Redesigning a nanobody against a bacterial PDZ domain-containing protein

The target, a PDZ domain-containing protein from an Acidobacteriota bacterium (possibly a single domain of it): MLTTGYVRHLWLGVGSTVNLADFPDLANALRLGTDRGLMIIETYQNSPASRAGLRGATDVVRVGRRRLPVGGDVILEFQGKAINSAQELASEIDHYKAGDKVTVTVLRGNRKIDIPVTLEEAPRQ

The starting nanobody (VHH): QVQLVESVGGLVQPGDSLRLSCAASGPGLFPLNHAWFRQVPGKEREFVSHIILNIKADYADSVEGRFTISRDSAKRTVYLQMNTLAPEDTAAYYCAAAQFLDDDDFEESEFDSWGQGTLVTVSS

Computed backbone of the complex, before any changes:
Amino acid sequence: MLTTGYVRHLWLGVGSTVNLADFPDLANALRLGTDRGLMIIETYQNSPASRAGLRGATDVVRVGRRRLPVGGDVILEFQGKAINSAQELASEIDHYKAGDKVTVTVLRGNRKIDIPVTLEEAPRQ
Amino acid sequence: QVQLVESVGGLVQPGDSLRLSCAASGPGLFPLNHAWFRQVPGKEREFVSHIILNIKADYADSVEGRFTISRDSAKRTVYLQMNTLAPEDTAAYYCAAAQFLDDDDFEESEFDSWGQGTLVTVSS
Repeated sequence: MLTTGYVRHLWLGVGSTVNLADFPDLANALRLGTDRGLMIIETYQNSPASRAGLRGATDVVRVGRRRLPVGGDVILEFQGKAINSAQELASEIDHYKAGDKVTVTVLRGNRKIDIPVTLEEAPRQ
Repeated sequence: QVQLVESVGGLVQPGDSLRLSCAASGPGLFPLNHAWFRQVPGKEREFVSHIILNIKADYADSVEGRFTISRDSAKRTVYLQMNTLAPEDTAAYYCAAAQFLDDDDFEESEFDSWGQGTLVTVSS
């Protein structure tokens, strides 16, 4: 067992996200039921997110000149608290411990659903 | 900000296959868009292939059906599987990455990060 001075952080294993607040026309273009939240682009394999069935992008659309991945779950809440940025999500996760079961509320299509997730320590790099 | 390193290329015979890899290191997220370009000595660098996440891939006409691009987010690595290689495929191959792209013809200027290049030689 190697003991190190490295700081281990908890994680969900959600990689890239799109903050819908940064793209106000995107929610209308996709006919989403929200103007806020973190749309998941990608989840890491073998992560709390992937095991819990959180979904990343499934399609690419054009918004203006830009090609954006879309169709992922939109994170609205963590443990009942509204989430408005990736930084806010990370800060809320830090209140918990590895093995804790939490509820992530997402918009999937037009349905708001609660997804149970078991938190883990982030893998070592 | 992401650093890209291609695998060692090689010298192969016509009809052979070769797989190149491009590993991303450094701080930050694994880029969403990855591409391969190649440069034949004495010519301009040309587009070979592009992938966004694991959703959509694009290929130059000259390689479509023979080359396959893929992306492994867990390993932070992009691959180019090159089958049925011909002498015309001899070139320095470069991987490139960007978080977002405009919907253009995959111009070099759209990519933020570049590998050092790796030489693939297909004997004649």

The target site combined a hydrophobic surface, including V18, I41, V60, L68 and P69, with a positively charged stretch formed by R62, R65, R66 and R67. Target loops added polar residues such as S16, E42, Y44 and Q45. The nanobody began with CDR1 against target G15, S16 and I41, CDR2 around V60 and P69, and CDR3 near R65 and L68. Residues are numbered sequentially along each chain, without an antibody numbering scheme.

All structures and outcomes were computed, so a prediction of the interface, rather than an experiment, settled each comparison. Each step mutated the working design, meaning the best one so far, and was compared with it.

Step 1. D103K reversed a charge in CDR3, where D103 had formed a backbone-to-backbone hydrogen bond with target R65. The modelled interaction got weaker, and the mutation was dropped. K103 only grazed R65. A backbone bond needs no particular side chain, but a lysine beside the target's arginines was probably repelled, taking the backbone with it.

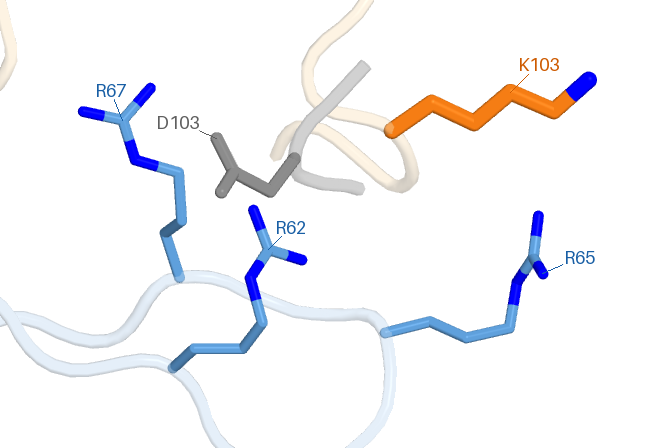
D103K beside target R62, R65 and R67, with the old side chain gray, the new one orange and target residues blue. The close-ups each come from a single predicted structure, whose polar contacts are dashed; the text goes by what most predictions agree on, which may be fewer bonds.

Step 2. I55V shortened a CDR2 side chain that had rested on target A57, T58, D59 and V60. This weakened the modelled interaction, so I55 stayed. Valine kept the other contacts but lost A57, suggesting that it was too short to cover the patch.

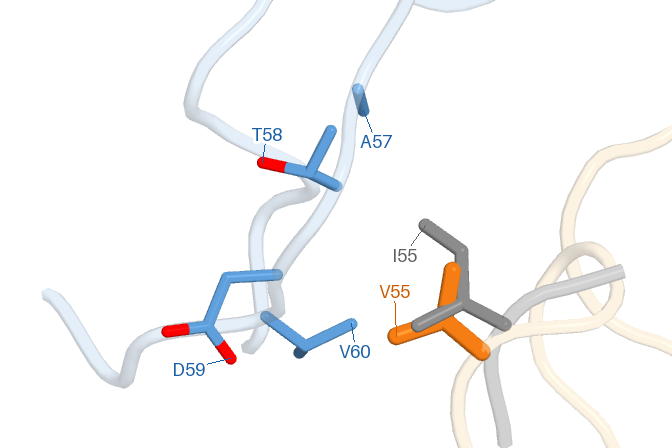
I55V with target A57, T58, D59 and V60.

Step 3. I52G removed the CDR2 side chain that had lain against target V60 and P69. The modelled interaction became much weaker, and the mutation was discarded. The nanobody could no longer be placed reliably on the target. Lost hydrophobic contact was a likely cause, perhaps compounded by glycine's flexibility.

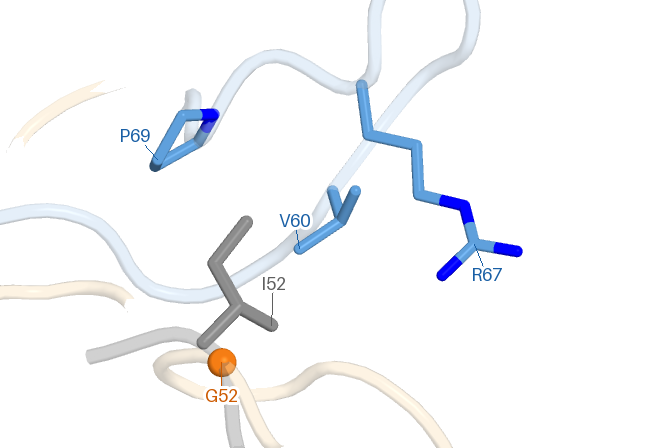
I52G near target V60, R67 and P69.

Step 4. D58E+D102N+F106R altered CDR2 and CDR3. Binder D58 had formed a salt bridge with target R67, while D102 had brushed R65, R66 and R67, and F106 had brushed R67. The result was a weaker modelled interaction, and none was kept. E58 preserved the bridge, N102 remained marginal and R106 found no stable partner, while binder D105 gained a bridge to R67. The contacts offered no clear explanation, although a less negative CDR3 may have suited the arginines less well.

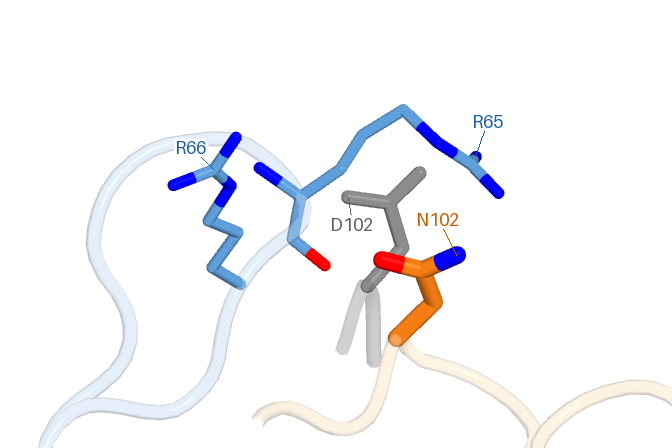
D102N beside target R65 and R66.

Step 5. I55R put a long, charged residue where isoleucine had covered target A57 through V60. The modelled interaction got far weaker, leaving the working design unchanged. No dependable arrangement of the complex emerged. Arginine probably fitted poorly where a nonpolar side chain had been, since shielding a charge from water is costly.

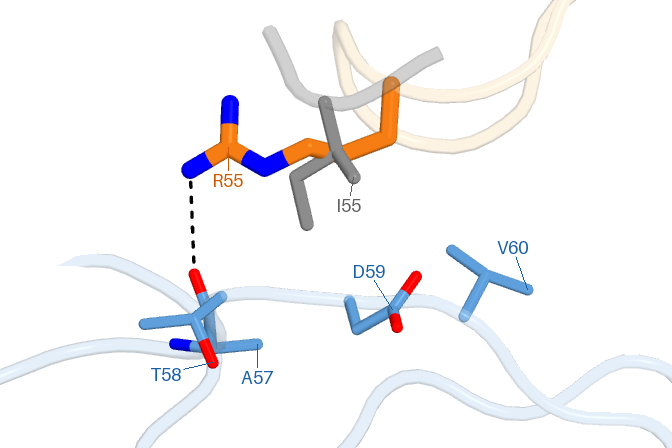
I55R with target A57, T58, D59 and V60.

Step 6. L29P+I55L changed a CDR1 leucine that had touched target G15 and S16, along with the isoleucine on target A57 through V60. The modelled interaction grew stronger, and both mutations entered the working design. L55 covered the same patch, P29 only skimmed target S16 and Y44, and binder L101 gained a backbone hydrogen bond to target R66. Leucine may have fitted better, or proline may have steadied CDR1, but their effects were not separated.

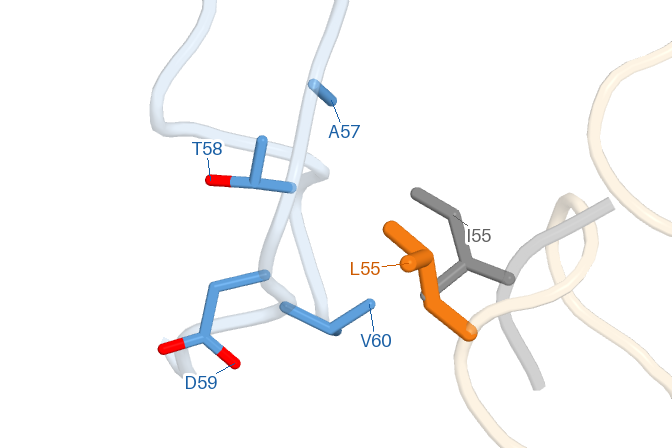
I55L against target A57, T58, D59 and V60.

Step 7. L32R+F100Y+D103Q came next. In CDR1, L32 had contacted target S16 and I41. In CDR3, F100 had rested on target L68, and D103 by now scarcely reached R65. A much weaker modelled interaction ruled the set out. R32 hydrogen-bonded to target S16 and the T17 backbone, Y100 lay against R66, and Q103 stayed marginal. Binder L101 lost its backbone bond. The new polar contacts may not have repaid the hydrophobic contact lost at I41 and L68.

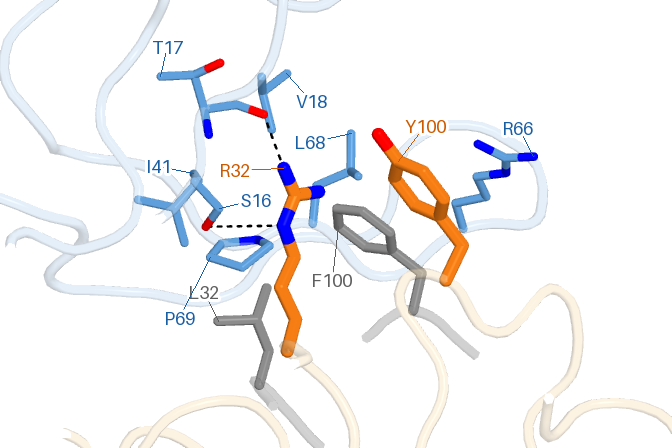
L32R+F100Y among target S16, T17, V18, I41, R66, L68 and P69.

Step 8. L32T placed a smaller, more polar residue where leucine had met target S16 and I41. It made the modelled interaction stronger and was carried forward. T32 sat against target P69, binder I52 switched from P69 to R67, and P29 settled onto target S16. In CDR3, D104 gained a backbone hydrogen bond with target R65 as L101 lost its bond to R66. The compact threonine probably let the loops seat differently.

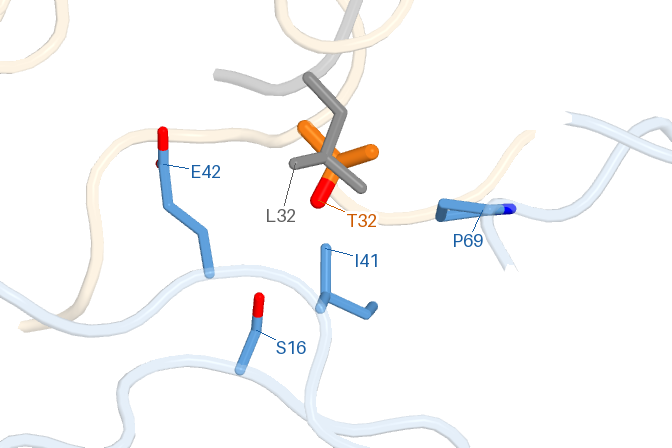
L32T near target S16, I41, E42 and P69.

Step 9. L101E added a negative charge to CDR3, where leucine had only brushed target R66. The modelled interaction weakened, and L101 was retained. Glutamate also barely reached R66, forming no salt bridge, and binder P29 lost its contact with target S16. The cause was unclear, but an acid near an arginine was evidently not enough.

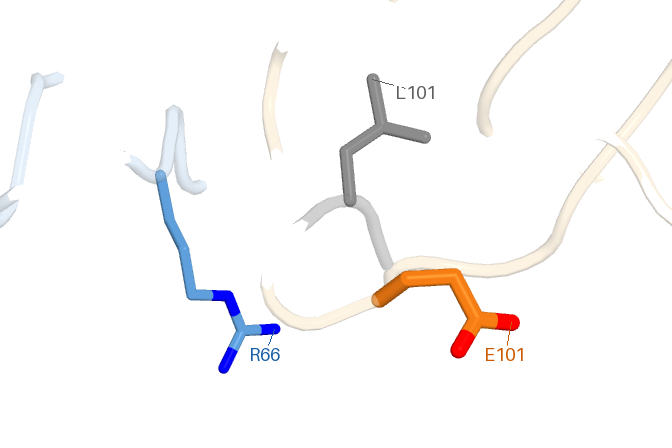
L101E beside target R66.

Step 10. K56A+D102E+D103S changed three charged residues. Binder K56 had leaned on target V60, D102 had formed a salt bridge with R66, and D103 had both rested on and bridged to R65. The modelled interaction came out stronger, and all three joined the working design. A56 only grazed V60 and R67, E102 kept its bridge, and S103 still lay against R65. Binder P27 gained contact with target Q125, while P29's contact with S16 and D104's backbone bond disappeared. Removing a lysine near R67 may have eased repulsion, though K56A was never tested alone.

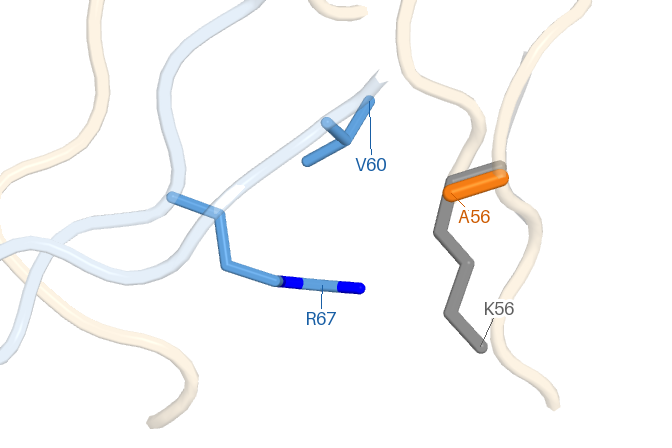
K56A with target V60 and R67.

Step 11. P29I+I52L+L55Y replaced the residues resting, respectively, on target Y44, on V60 and R67, and on A57 through V60. The modelled interaction was far weaker, and the set was dropped. I29 added contacts with target G15 and S16 and a backbone hydrogen bond to Y44, while L52 kept the same partners. Y55 hydrogen-bonded to the A57 backbone but lay against only T58 and V60. Tyrosine may have been too bulky, although either accompanying mutation could have contributed.

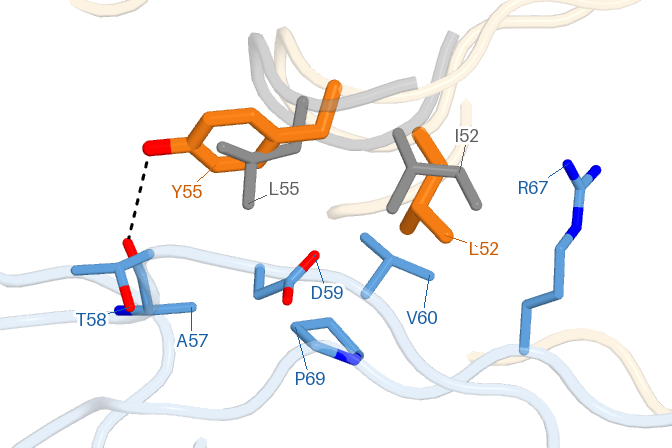
I52L+L55Y with target A57, T58, D59, V60, R67 and P69.

Step 12. F100M exchanged the aromatic ring on target V18, I41 and L68 for a flexible nonpolar chain. The strength of the modelled interaction hardly changed, and F100 stayed. Methionine kept L68 and reached target F23 and R66 in place of V18 and I41. One set of contacts apparently compensated for the other.

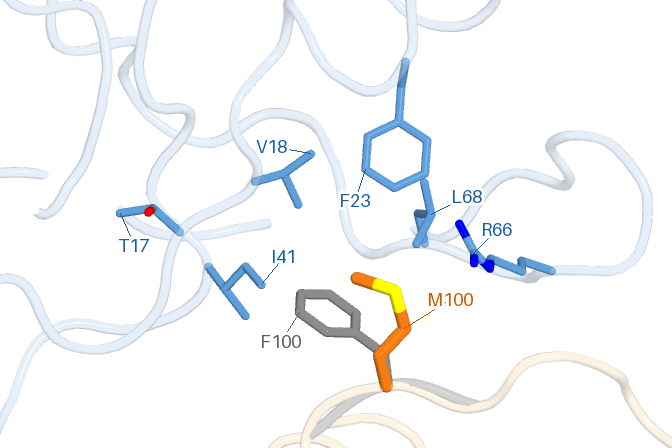
F100M among target T17, V18, F23, I41, R66 and L68.

Step 13. G26L+T32F+L53W enlarged three residues. Binder G26 had skimmed target Q125, T32 had touched P69, and L53 had covered I41, E42 and P69. This made the modelled interaction much weaker, so none was adopted. L26 had no lasting contact, F32 spread over target S16, V18, I41 and P69, and W53 kept leucine's partners. Binder P27, G28 and P29 lost their hold on target Q125 and Y44, suggesting that the added bulk displaced CDR1.

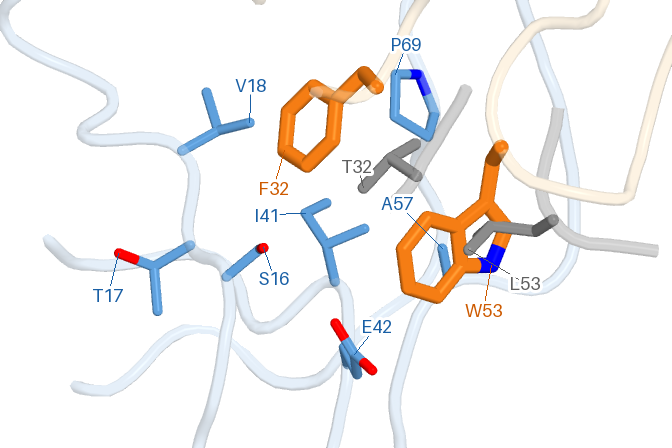
T32F+L53W among target S16, T17, V18, I41, E42, A57 and P69.

Step 14. T32Y alone introduced a ring where threonine had met target P69. The modelled interaction got weaker, and T32 remained. Tyrosine reached target S16 and I41 as well as P69, but binder P27 lost Q125, Q99 lost its hydrogen bond to S16, and F100 lost I41. The larger residue seemed to gain contacts at its neighbours' expense.

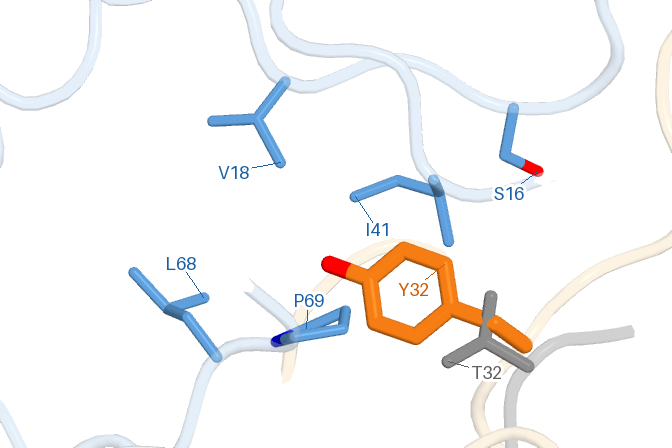
T32Y near target S16, V18, I41, L68 and P69.

Step 15. T32D+D58K put an acid in place of the threonine on target P69 and reversed the charge that had paired with target R67. The modelled interaction weakened sharply, and both were discarded. D32 hydrogen-bonded to target S16 but sat near the negative E42, while K58 sat near the positive R62 and R67. CDR1 also lost its contacts with Y44 and Q125. Repulsion at either position, or both, was a likely cause.

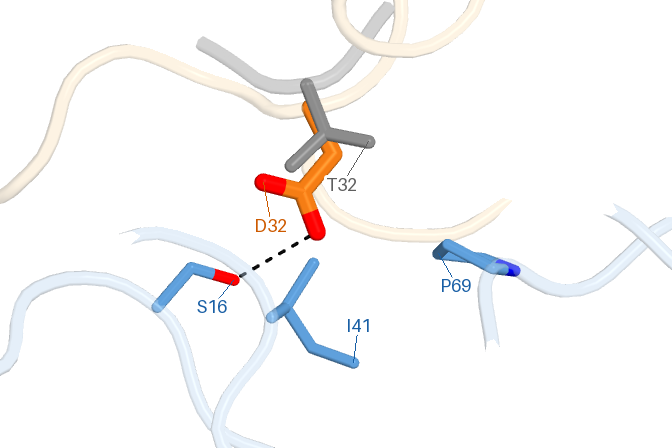
T32D beside target S16, I41 and P69.

Step 16. L53V+Q99N shortened the leucine on target I41, E42 and P69 and the glutamine hydrogen-bonded to target S16. The modelled interaction stayed about as strong, and the working design was left as it was. V53 retained only P69, and N99 scarcely reached S16. CDR1 traded target Y44 and Q125 for S16, and framework S73 gained a hydrogen bond to target E42. These gains may have offset the losses.

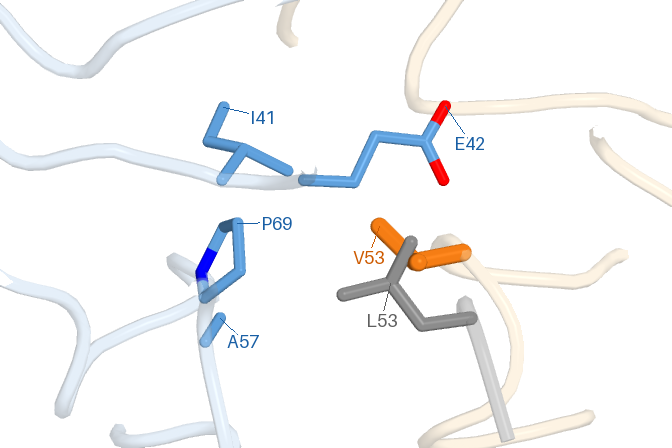
L53V with target I41, E42, A57 and P69.

Step 17. L55V+Q99L+D104S affected three regions of the site. Binder L55 had covered target A57 through V60, Q99 had bonded to S16, and D104 had formed salt bridges with R62 and R67. A far weaker modelled interaction followed, and the set was rejected. V55 held only D59 and V60, and L99 lost the hydrogen bond. S104 hydrogen-bonded to R62 and the R65 backbone, while binder I52 lost target R67 and L53 lost E42. Reduced packing and lost charge pairing probably added up.

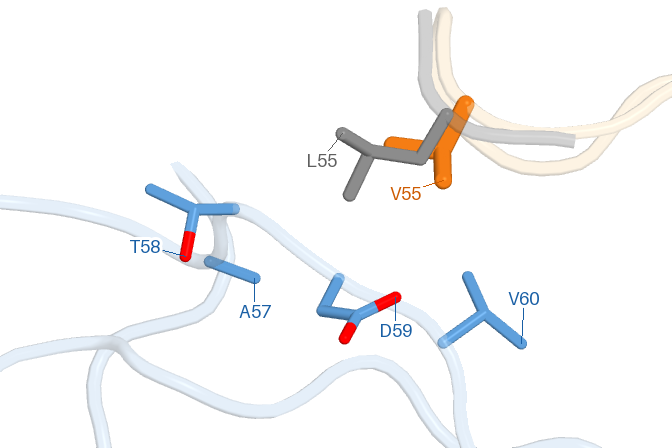
L55V with target A57, T58, D59 and V60.

Step 18. L55V was then made alone, shortening the leucine on target A57 through V60. The modelled interaction became weaker, and L55 was kept. Valine missed A57, as in step 2, again suggesting insufficient reach. The decline was milder than in step 17, implying that Q99L, D104S or both had contributed there.

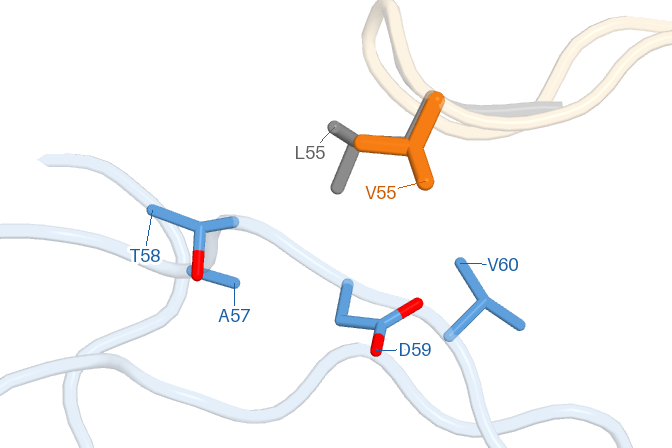
L55V beside target A57, T58, D59 and V60.

The best design overall was the one from step 10, carrying L29P+L32T+I55L+K56A+D102E+D103S. Its modelled interaction was much stronger than that of the starting nanobody, and its interface was predicted with confidence.

Final sequence: QVQLVESVGGLVQPGDSLRLSCAASGPGPFPTNHAWFRQVPGKEREFVSHIILNLAADYADSVEGRFTISRDSAKRTVYLQMNTLAPEDTAAYYCAAAQFLESDDFEESEFDSWGQGTLVTVSS

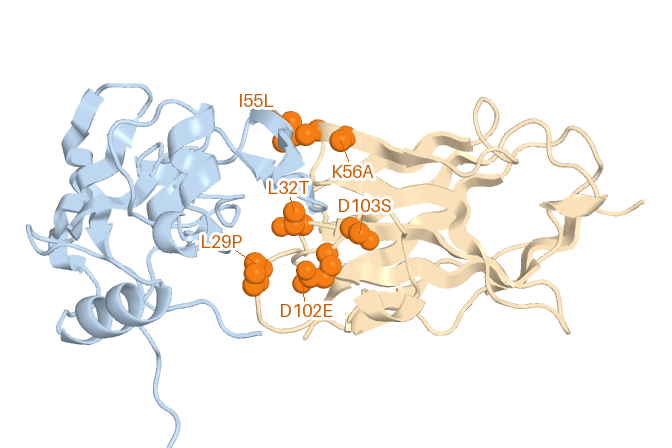
The whole final complex, with the target pale blue, the binder pale orange and side chains that differ from the start as orange spheres.

The predictions favored a binder with hydrophobic CDR2 anchors: I52 against target V60 and R67, and L55 across target A57 through V60. Position 55 did best with a medium-sized aliphatic side chain. In CDR1, they favored a compact threonine at 32 against target P69, with G28 and P29 meeting target Y44. Nonpolar positions 53 and 100 were more forgiving, accepting valine (alongside Q99N) and methionine, respectively.

Around this core, the favored design paired its acids with the target's arginines: D58 with R67, E102 with R66, D104 with R62 and R67, and D105 with R65. Binder R71 paired with target E42, and Q99 hydrogen-bonded to target S16, although the separate worth of these polar contacts was not established.

The predictions argued against glycine at binder position 52, valine or arginine at 55, tyrosine at 32, lysine at 103 and an unpaired glutamate at 101. Less directly, combined mutations counted against phenylalanine or a charge at 32, tyrosine at 55, and further positive charge facing the target's arginines.